# Fitting an antibody to NrdH-redoxin

The binder covers a surface of bacterial NrdH-redoxin where loops meet helices. The loops present a tryptophan and several charged side chains, while the helices mix nonpolar residues with arginines and an aspartate.

Target sequence: MIKAADTQITMYGTNWCPDCIRAKVIMRRLNVAYIEIDVDQDRSGYEIVVKHNGGKRVVPTIFFPDGSVLVEPSNKALTEKLFELGLVKGS

Starting antibody Fv: VH: DVKLQESGGGLVQPGGSLKLSCAASGFTIDDAYMSWVRQTPEKRLEWVAYISEGTDKKYYPDTVKGRFTISRDNAKNTLYLQMNSLKEDTAMYYCARPGTSPDKGYGMDVWGAGTTVTVSS VL: DIQMTQSPSSLSASLGGKVTITCKASQDIYKILAWYQHKPGKGPRLLIHYASSRPPGIPSRFSGSGSGRDYSFSISNLEPEDIATYYCLQPSNYLTFGGGTKLEIK

Folding the sequences together gives this model.
């Protein structure tokens, strides 16, 4: 059973990408659950990212439960989005 | 065979400008995050810029923000660092590439030999 | 900003011996930590990433460990080519290097 309904955050990225690392650390620090898809290991994930970003492999690309998407967000933009959606535990 | 080679270092007066180059071979520079790191005379290593793949998003620490600009020319497979308003910037400057496989992730695995910048009156 | 406190700043040890260097981060970095060897005239050489993993080609006498904020790096069976300065790096939020450890072999 997937708990995607409780989080519905899916991050498409790689583990070697500095921007992806920063995004994951923010979510871990704020205790926000997410599903990570490595686009270098998952062909369907790669295709989703490329399709969303006009033919370019742009990571991180983060899908939120409200249907919105952040692409290469700043630490501030990601943090604000998580609080805005009430995704930070204790909020 | 993956290699990076810096050039363009030299002696410059305070307030002056200098542009460093980093020629890449063995990989396509636009497919990689690229960074500049410097070693100060006190032997401390400091990150001074990196540029993302794809969208060329650029990042700087506060110590150089507004004075340094990272860029790349994909046709020449070359990374650049434009340095303006030079002051306490004497250092050996390296370009570097982070690891691209699980065995080399979370670290910069390819470095050049460096180029020296000396800021003196 | 994440600060990295590396200790000691210098070491002297005998051939065949073992040394240990530590880095302490100002906050949890989730094992996202690398160790580098730097010799004059060359670029830094990656020895350890993700706190404990060796890239291909790195001898097993180099090792790393740690979690949270506290990390250690060791060199066993010291050889003359190990004379260098060693640095930790956290790349979990931008990039911060430790202050370095100069290793001499007597």
């Amino acid at each position: 059973m997937i708990k995607a309904a409780d989080t519905q955050i899916t991050m498409y990225g790689t583990n070697w990408c500095p921007d992806c690392i920063r995004a994951k650390v923010i979510m871990r620090r704020l205790n926000v659950a997410y599903i990570e898809i490595d686009v270098d290991q998952d062909r369907s994930g790669y295709e989703i990212v490329v399709k969303h970003n006009g033919g370019k492999r742009v990571v991180p690309t983060i899908f939120f439960p409200d249907g919105s998407v952040l692409v290469e967000p700043s630490n501030k933009a990601l943090t604000e989005k998580l609080f805005e959606l009430g995704l930070v535990k204790g909020s | 065979d993956v290699k990076l080679q810096e050039s363009g270092g030299g002696l410059v007066q305070p307030g002056g400008s200098l542009k460093l180059s980093c020629a890449a071979s063995g990989f396509t520079i636009d497919d990689a995050y690229m960074s500049w790191v410097r070693q100060t005379p006190e032997k401390r290593l400091e990150w001074v810029a990196y540029i993302s793949e794809g969208t060329d998003k650029k990042y700087y620490p506060d110590t150089v923000k507004g004075r340094f600009t990272i860029s790349r020319d994909n046709a020449k497979n070359t990374l650049y660092l434009q340095m303006n308003s030079l002051k306490e910037d004497t250092a050996m400057y390296y370009c570097a590439r982070p690891g691209t496989s699980p065995d080399k992730g979370y670290g910069m695995d390819v470095w050049g030999a460096g180029t020296t910048v000396t800021v003196s009156s | 900003d994440i600060q990295m406190t590396q200790s000691p700043s210098s070491l002297s040890a005998s051939l065949g011996g073992k040394v240990t260097i530590t880095c302490k981060a100002s906050q949890d970095i989730y094992k996202i930590l690398a160790w580098y060897q730097h010799k004059p005239g060359k670029g830094p050489r990656l020895l350890i990433h993700y706190a404990s993993s060796r890239p291909p080609g790195i001898p097993s006498r180099f090792s790393g460990s740690g979690s949270g904020r506290d990390y250690s790096f060791s060199i066993s069976n010291l050889e003359p080519e190990d004379i260098a300065t060693y640095y930790c790096l956290q790349p979990s939020n931008y990039l911060t290097f430790g202050g370095g450890t100069k290793l001499e072999i007597k």

Numbering is sequential along each chain, and binder residues are marked heavy or light. Initially, the heavy chain covers target N15 through D19 and reaches I21, R57 and E72, while the light chain lies mainly along target I21, R22, V25 and R28.

Each trial is compared with the parent sequence, meaning the best design so far. All structures and binding effects here are computed predictions, not laboratory measurements.

## Trial 1

Problem: Determine whether predicted binding rises after heavy E53M and light I32V.

Solution: No, it falls. In the parent sequence, heavy E53 in CDR-H2 forms a salt bridge with target R57, and light I32 in CDR-L1 rests against target I21. Methionine removes the charge and valine shortens the nonpolar reach. Either could matter, but the variant cannot be placed reliably on the target.

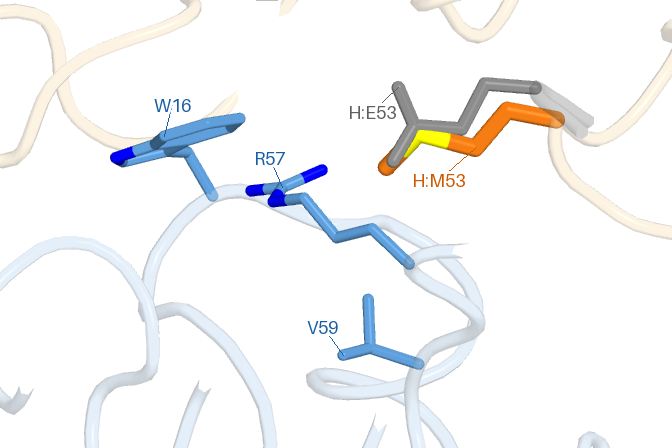
Heavy E53M is shown with the old side chain gray, the new one orange, and target W16, R57 and V59 blue. Each close-up shows one of several predicted models, with close polar atoms joined by dashes; only those that persist from model to model count as bonds in the text.

## Trial 2

Problem: True or false: heavy T100N with light Y30F would boost predicted affinity.

Solution: True, it goes up, and both replacements enter the parent sequence. Heavy N100 in CDR-H3 settles against target W16, which threonine only grazes. Light F30 in CDR-L1 keeps tyrosine's contacts with target V25 and R28 and adds R29. Light Q27 and the backbone of light D28 also engage that arginine, although heavy Y33 loses its hydrogen bond to target D19. Broader packing may explain the gain, but neither replacement can be credited alone.

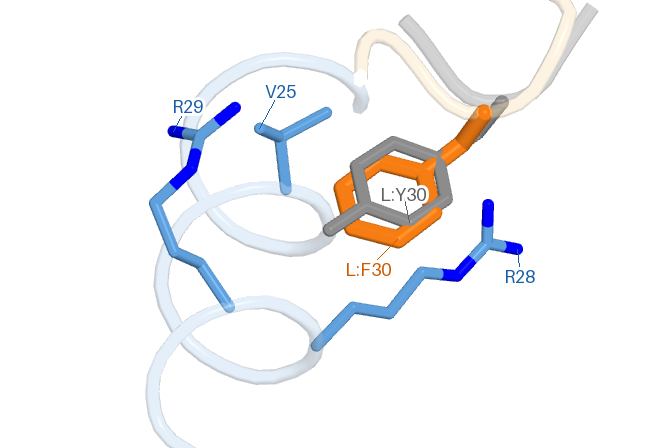
Light Y30F is shown with target V25, R28 and R29.

## Trial 3

Problem: Would dropping heavy Y106H with light F30M mean missing a better predicted binder?

Solution: No, drop the pair; modelled binding declines. Heavy H106 in CDR-H3 still meets target I21, but light M30 loses target V25, and light Q27 no longer lies against target R29. Heavy P98 shifts from target P18 to W16. A flexible methionine may cover the helix less well than a flat ring, though the histidine could also contribute.

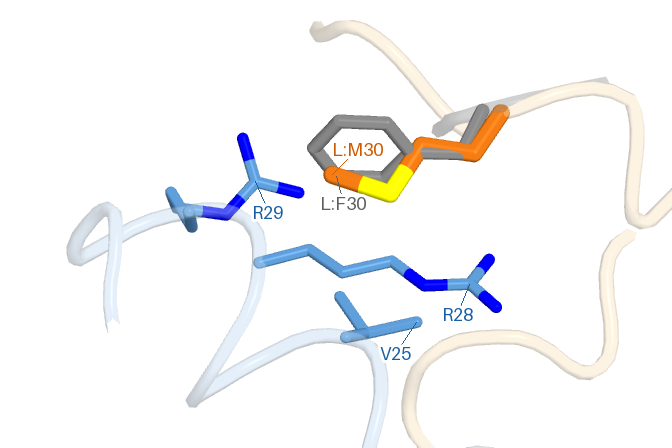
Light F30M is shown with target V25, R28 and R29.

## Trial 4

Problem: With heavy Y106L, would the binder be expected to hold the target more firmly?

Solution: No, less firmly in the model. Leucine keeps the contact with target I21 and even adds W16, so the contacts do not explain the decline. Tyrosine's ring or hydroxyl may supply something that a branched hydrocarbon cannot.

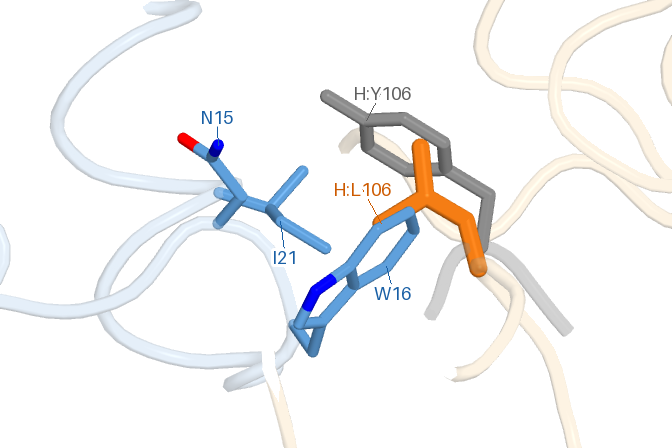
Heavy Y106L is shown with target N15, W16 and I21.

## Trial 5

Problem: Determine whether computed binding rises after heavy Y33L.

Solution: No, it falls sharply. Heavy Y33 in CDR-H1 spreads across target W16, C17, P18 and D19 and hydrogen-bonds to the backbone of V59. Leucine retains only P18. This junction of loop and helix appears to need tyrosine's breadth and reach, and perhaps its polar tip.

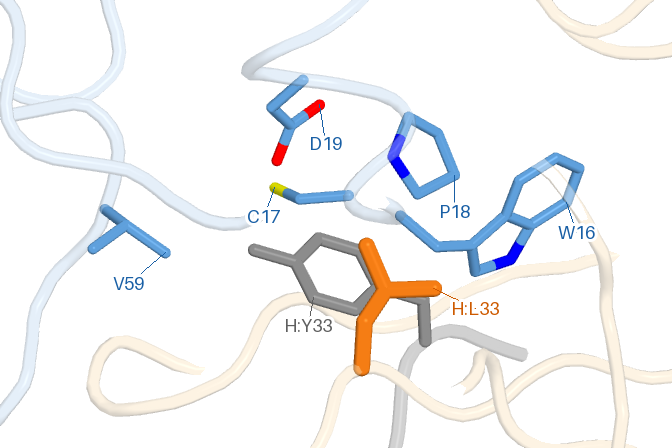
Heavy Y33L is shown with target W16, C17, P18, D19 and V59.

## Trial 6

Problem: True or false: heavy Y50V with heavy N100D would boost modelled affinity.

Solution: False; it goes far down. In the parent sequence, heavy Y50 in CDR-H2 leans on target P18 and hydrogen-bonds to D19, while heavy N100 meets target W16. Valine's side chain cannot form that bond, and aspartate introduces a charge that may be costly to bury. Both explanations are tentative because the variant's position on the target is uncertain.

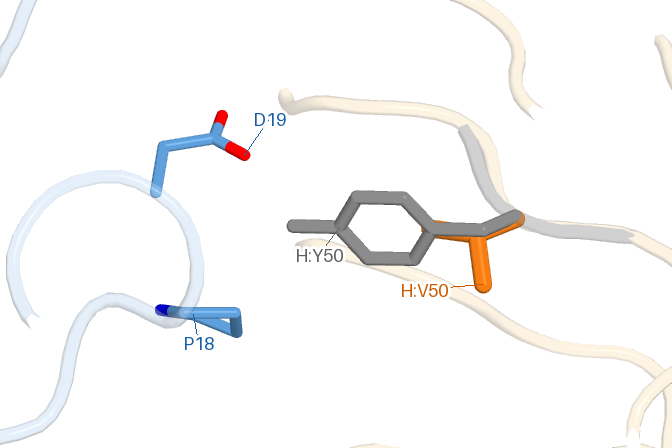
Heavy Y50V is shown with target P18 and D19, with the variant laid onto the earlier design's pose.

## Trial 7

Problem: Suppose we leave heavy Y59F with heavy Y106F off the panel. Do we miss a better predicted binder?

Solution: No, predicted binding declines steeply. In the parent sequence, heavy Y59 in CDR-H2 only brushes target R22, while heavy Y106 lies against target I21. Each replacement keeps the ring and removes its hydroxyl, suggesting that at least one hydroxyl matters. The model offers no dependable arrangement of the complex to show which.

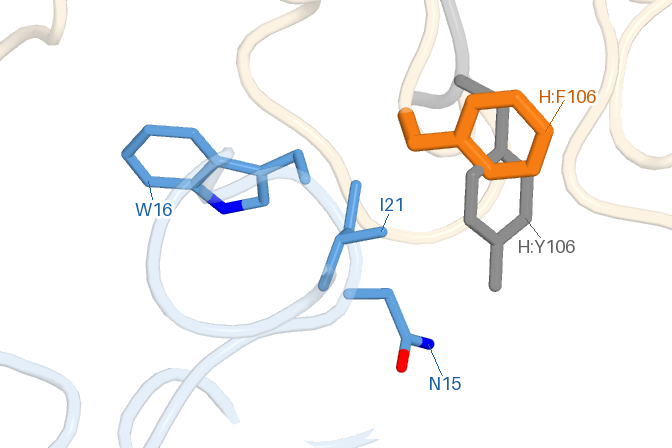
Heavy Y106F is shown with target N15, W16 and I21.

## Trial 8

Problem: Given heavy G105L and light D28Y, would the modelled binder hold on more firmly?

Solution: No, its predicted hold is about the same, and neither replacement is kept. Heavy L105 in CDR-H3 reaches target N15 and W16, whereas glycine hardly meets W16. Light Y28 preserves the hydrogen bond to target R29, which uses the binder's backbone and need not depend on the side chain. Extra contact does not automatically improve a design.

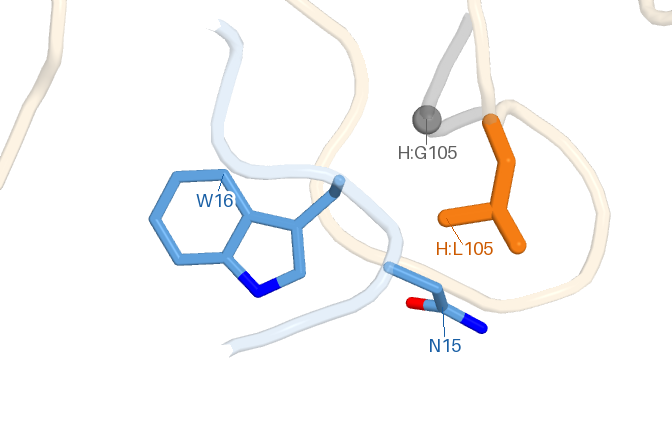
Heavy G105L is shown with target N15 and W16.

## Trial 9

Problem: Determine whether predicted binding rises after light S92A and light Y94F.

Solution: Yes, it rises, and both CDR-L3 replacements join the parent sequence. Light S92 only skims target I21, R22 and V25, whereas alanine sits against V25. Light F94 keeps the ring's contact with target R22. Packing against target D19 passes from heavy Y33 to heavy Y50. Shedding hydroxyls may suit the valine and the arginine's hydrocarbon stem, although the two effects cannot be separated.

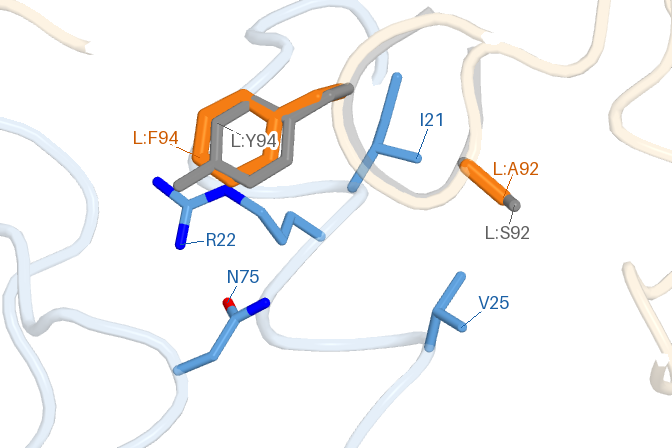
Light S92A and light Y94F are shown with target I21, R22, V25 and N75.

## Trial 10

Problem: True or false: heavy S52N with light I32L would raise computed affinity.

Solution: False; it stays about level, and the parent sequence stands. Heavy N52 in CDR-H2 keeps serine's hydrogen bond to target E72 and adds another to D19, but heavy Y50 stops packing against that aspartate. Light L32 meets target I21 as isoleucine does. The gain and loss may offset each other.

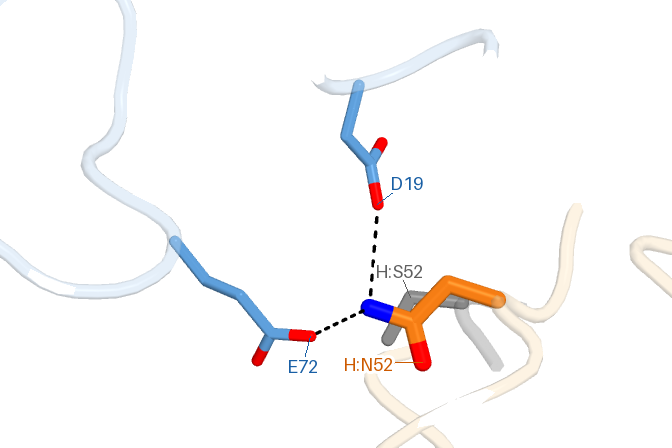
Heavy S52N is shown with target D19 and E72.

## Trial 11

Problem: Would discarding heavy Y33L with heavy T55E cost us a better predicted binder?

Solution: No, discard them; modelled binding declines greatly. Leucine again keeps target P18 while losing W16 and C17. Heavy T55 in CDR-H2 touches target V58 and hydrogen-bonds to E72, whereas glutamate finds no stable partner, possibly because E72 repels it. Packing also disappears between heavy Y50 and target D19, and between light Q27 and target R29. Since heavy Y33L alone is very damaging in trial 5, the glutamate's share is unclear.

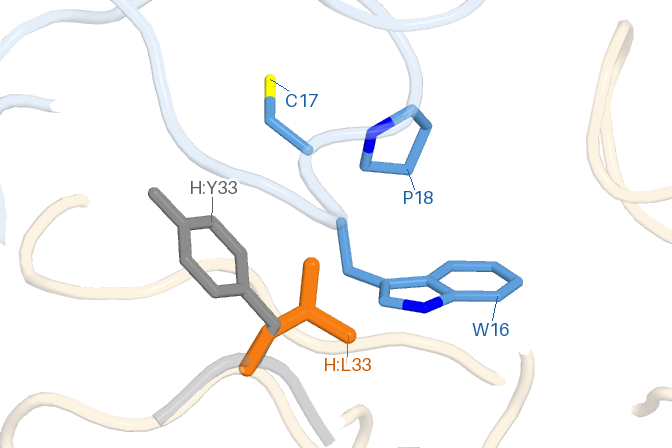
Heavy Y33L is shown with target W16, C17 and P18, with the old binder laid onto the new pose.

## Trial 12

Problem: If the binder carried light I32Y, would its predicted grip be firmer?

Solution: Yes, it is firmer in the model, and the replacement enters the parent sequence. Tyrosine keeps target I21 and extends to V25, one helical turn away. Heavy Y33 regains its packing and hydrogen bond with target D19, which heavy Y59 now also meets, while heavy P98 loses target P18. This lone replacement earns the credit, plausibly because its ring spans a nonpolar patch that isoleucine and leucine cover only partly.

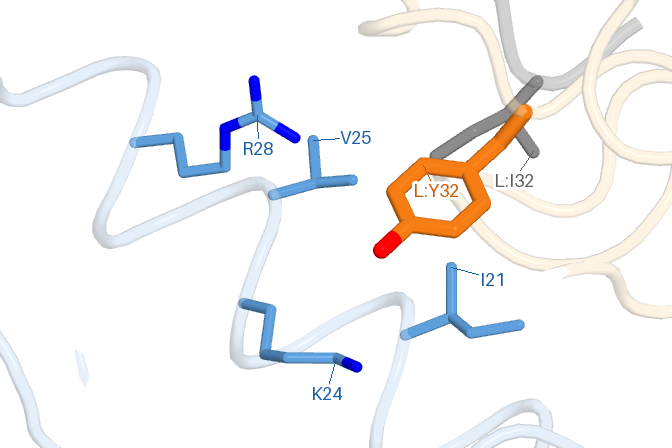
Light I32Y is shown with target I21, K24, V25 and R28.

## Trial 13

Problem: Determine whether modelled binding rises after heavy G54Y and heavy Y106L.

Solution: No, it falls. Despite its size, heavy Y54 in CDR-H2 only grazes target R57. Heavy L106 retains target P18 and I21, but heavy Y33, Y50 and Y59 all lose their packing against target D19. The decline agrees with heavy Y106L alone in trial 4, and here may reflect a disturbance of these other tyrosines.

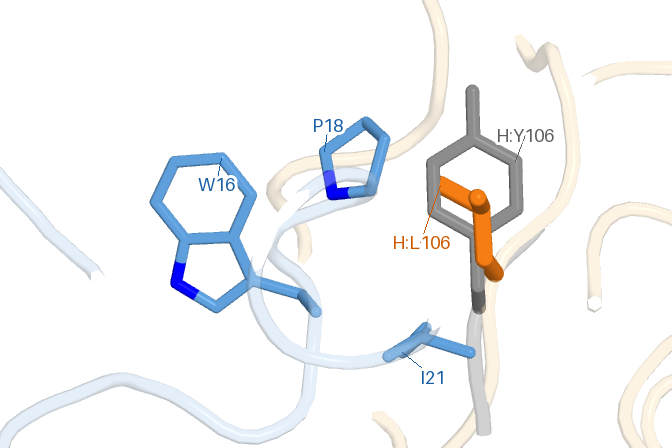
Heavy Y106L is shown with target W16, P18 and I21.

## Trial 14

Problem: True or false: heavy Y33H with heavy Y59L would boost predicted affinity.

Solution: False; it goes down. Heavy H33 still covers target W16, C17 and P18 but loses both packing and hydrogen bonding with D19, which heavy L59 scarcely reaches. Heavy K57 also approaches the like-charged target R22. A backbone hydrogen bond forms between heavy G54 and target K56, while another breaks between heavy P102 and target N15. Poorer coverage of target D19 is a plausible cause, involving both replacements.

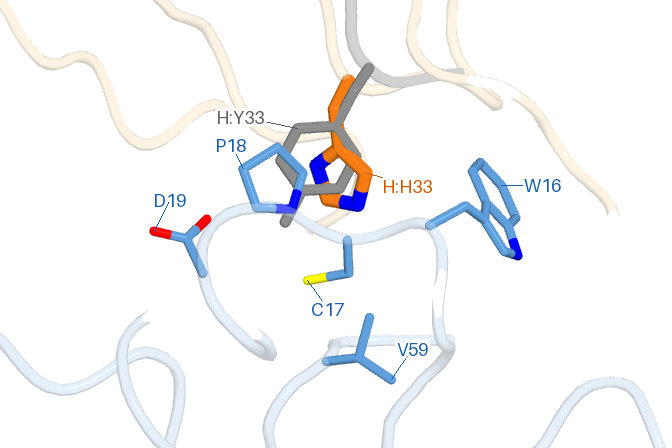
Heavy Y33H is shown with target W16, C17, P18, D19 and V59.

## Trial 15

Problem: If we set aside heavy Y59F with heavy D103T, do we miss a better predicted binder?

Solution: No, computed binding is about the same, and neither replacement is kept. Heavy F59 stays against target D19. Heavy T103 in CDR-H3 loses the backbone hydrogen bond to target N15, while heavy Y50 gains a hydrogen bond to target R22. The apparent tolerance for heavy Y59F points toward heavy Y106F as the trouble in trial 7, although the parent sequences differ.

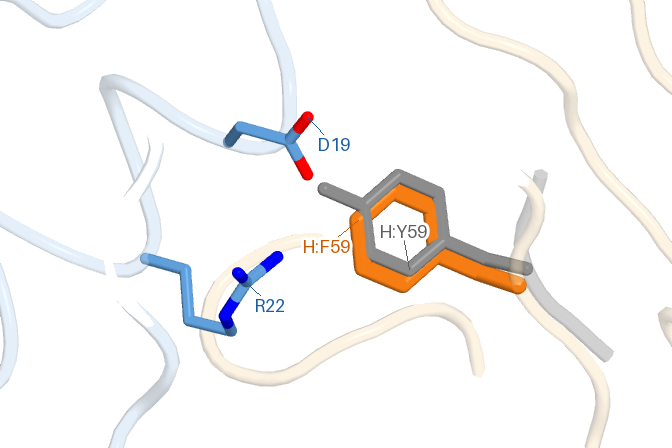
Heavy Y59F is shown with target D19 and R22.

## What the target asks of a binder

The best design carries heavy T100N and light Y30F, I32Y, S92A and Y94F. It is predicted to bind far better than the start, with a confidently modelled interface.

Final sequence: VH: DVKLQESGGGLVQPGGSLKLSCAASGFTIDDAYMSWVRQTPEKRLEWVAYISEGTDKKYYPDTVKGRFTISRDNAKNTLYLQMNSLKEDTAMYYCARPGNSPDKGYGMDVWGAGTTVTVSS VL: DIQMTQSPSSLSASLGGKVTITCKASQDIFKYLAWYQHKPGKGPRLLIHYASSRPPGIPSRFSGSGSGRDYSFSISNLEPEDIATYYCLQPANFLTFGGGTKLEIK

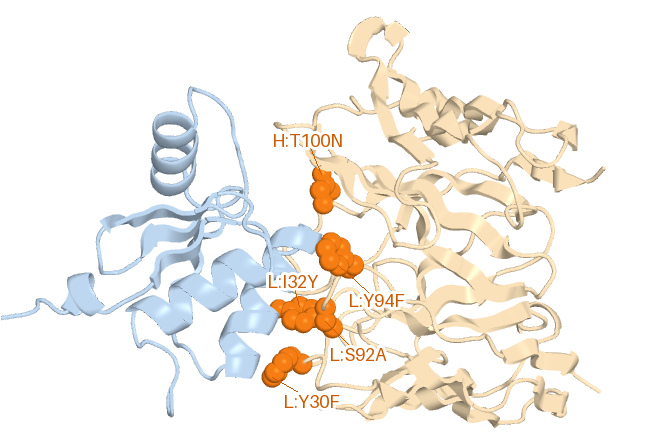
The whole final complex shows the target in pale blue, the binder in pale orange, and the side chains that differ from the start as orange spheres.

The predictions favor tyrosines around target W16 through I21. The evidence is clearest for heavy Y33 and Y106, where leucine alone does harm. Heavy Y50 adds a hydrogen bond to target D19, while heavy position 59 appears to accept either tyrosine or phenylalanine.

Along the target helix from I21 to R29, they favor broad rings, especially light Y32. Light F30, light F94 and the small, nonpolar light A92 also suit this surface, though their support comes from paired replacements, as does that for heavy N100.

At the edges, the favored design keeps polar partners: acidic heavy E53 for target R57, the small hydroxyl side chains of heavy S52 and T55 for target E72, and backbone hydrogen bonds to target N15 and R29. The predictions argue against shrinking the central rings, giving up contact with target D19, or adding bulk merely to touch more surface. More tentatively, they discourage removing the salt bridge to target R57 or placing an acid beside target E72.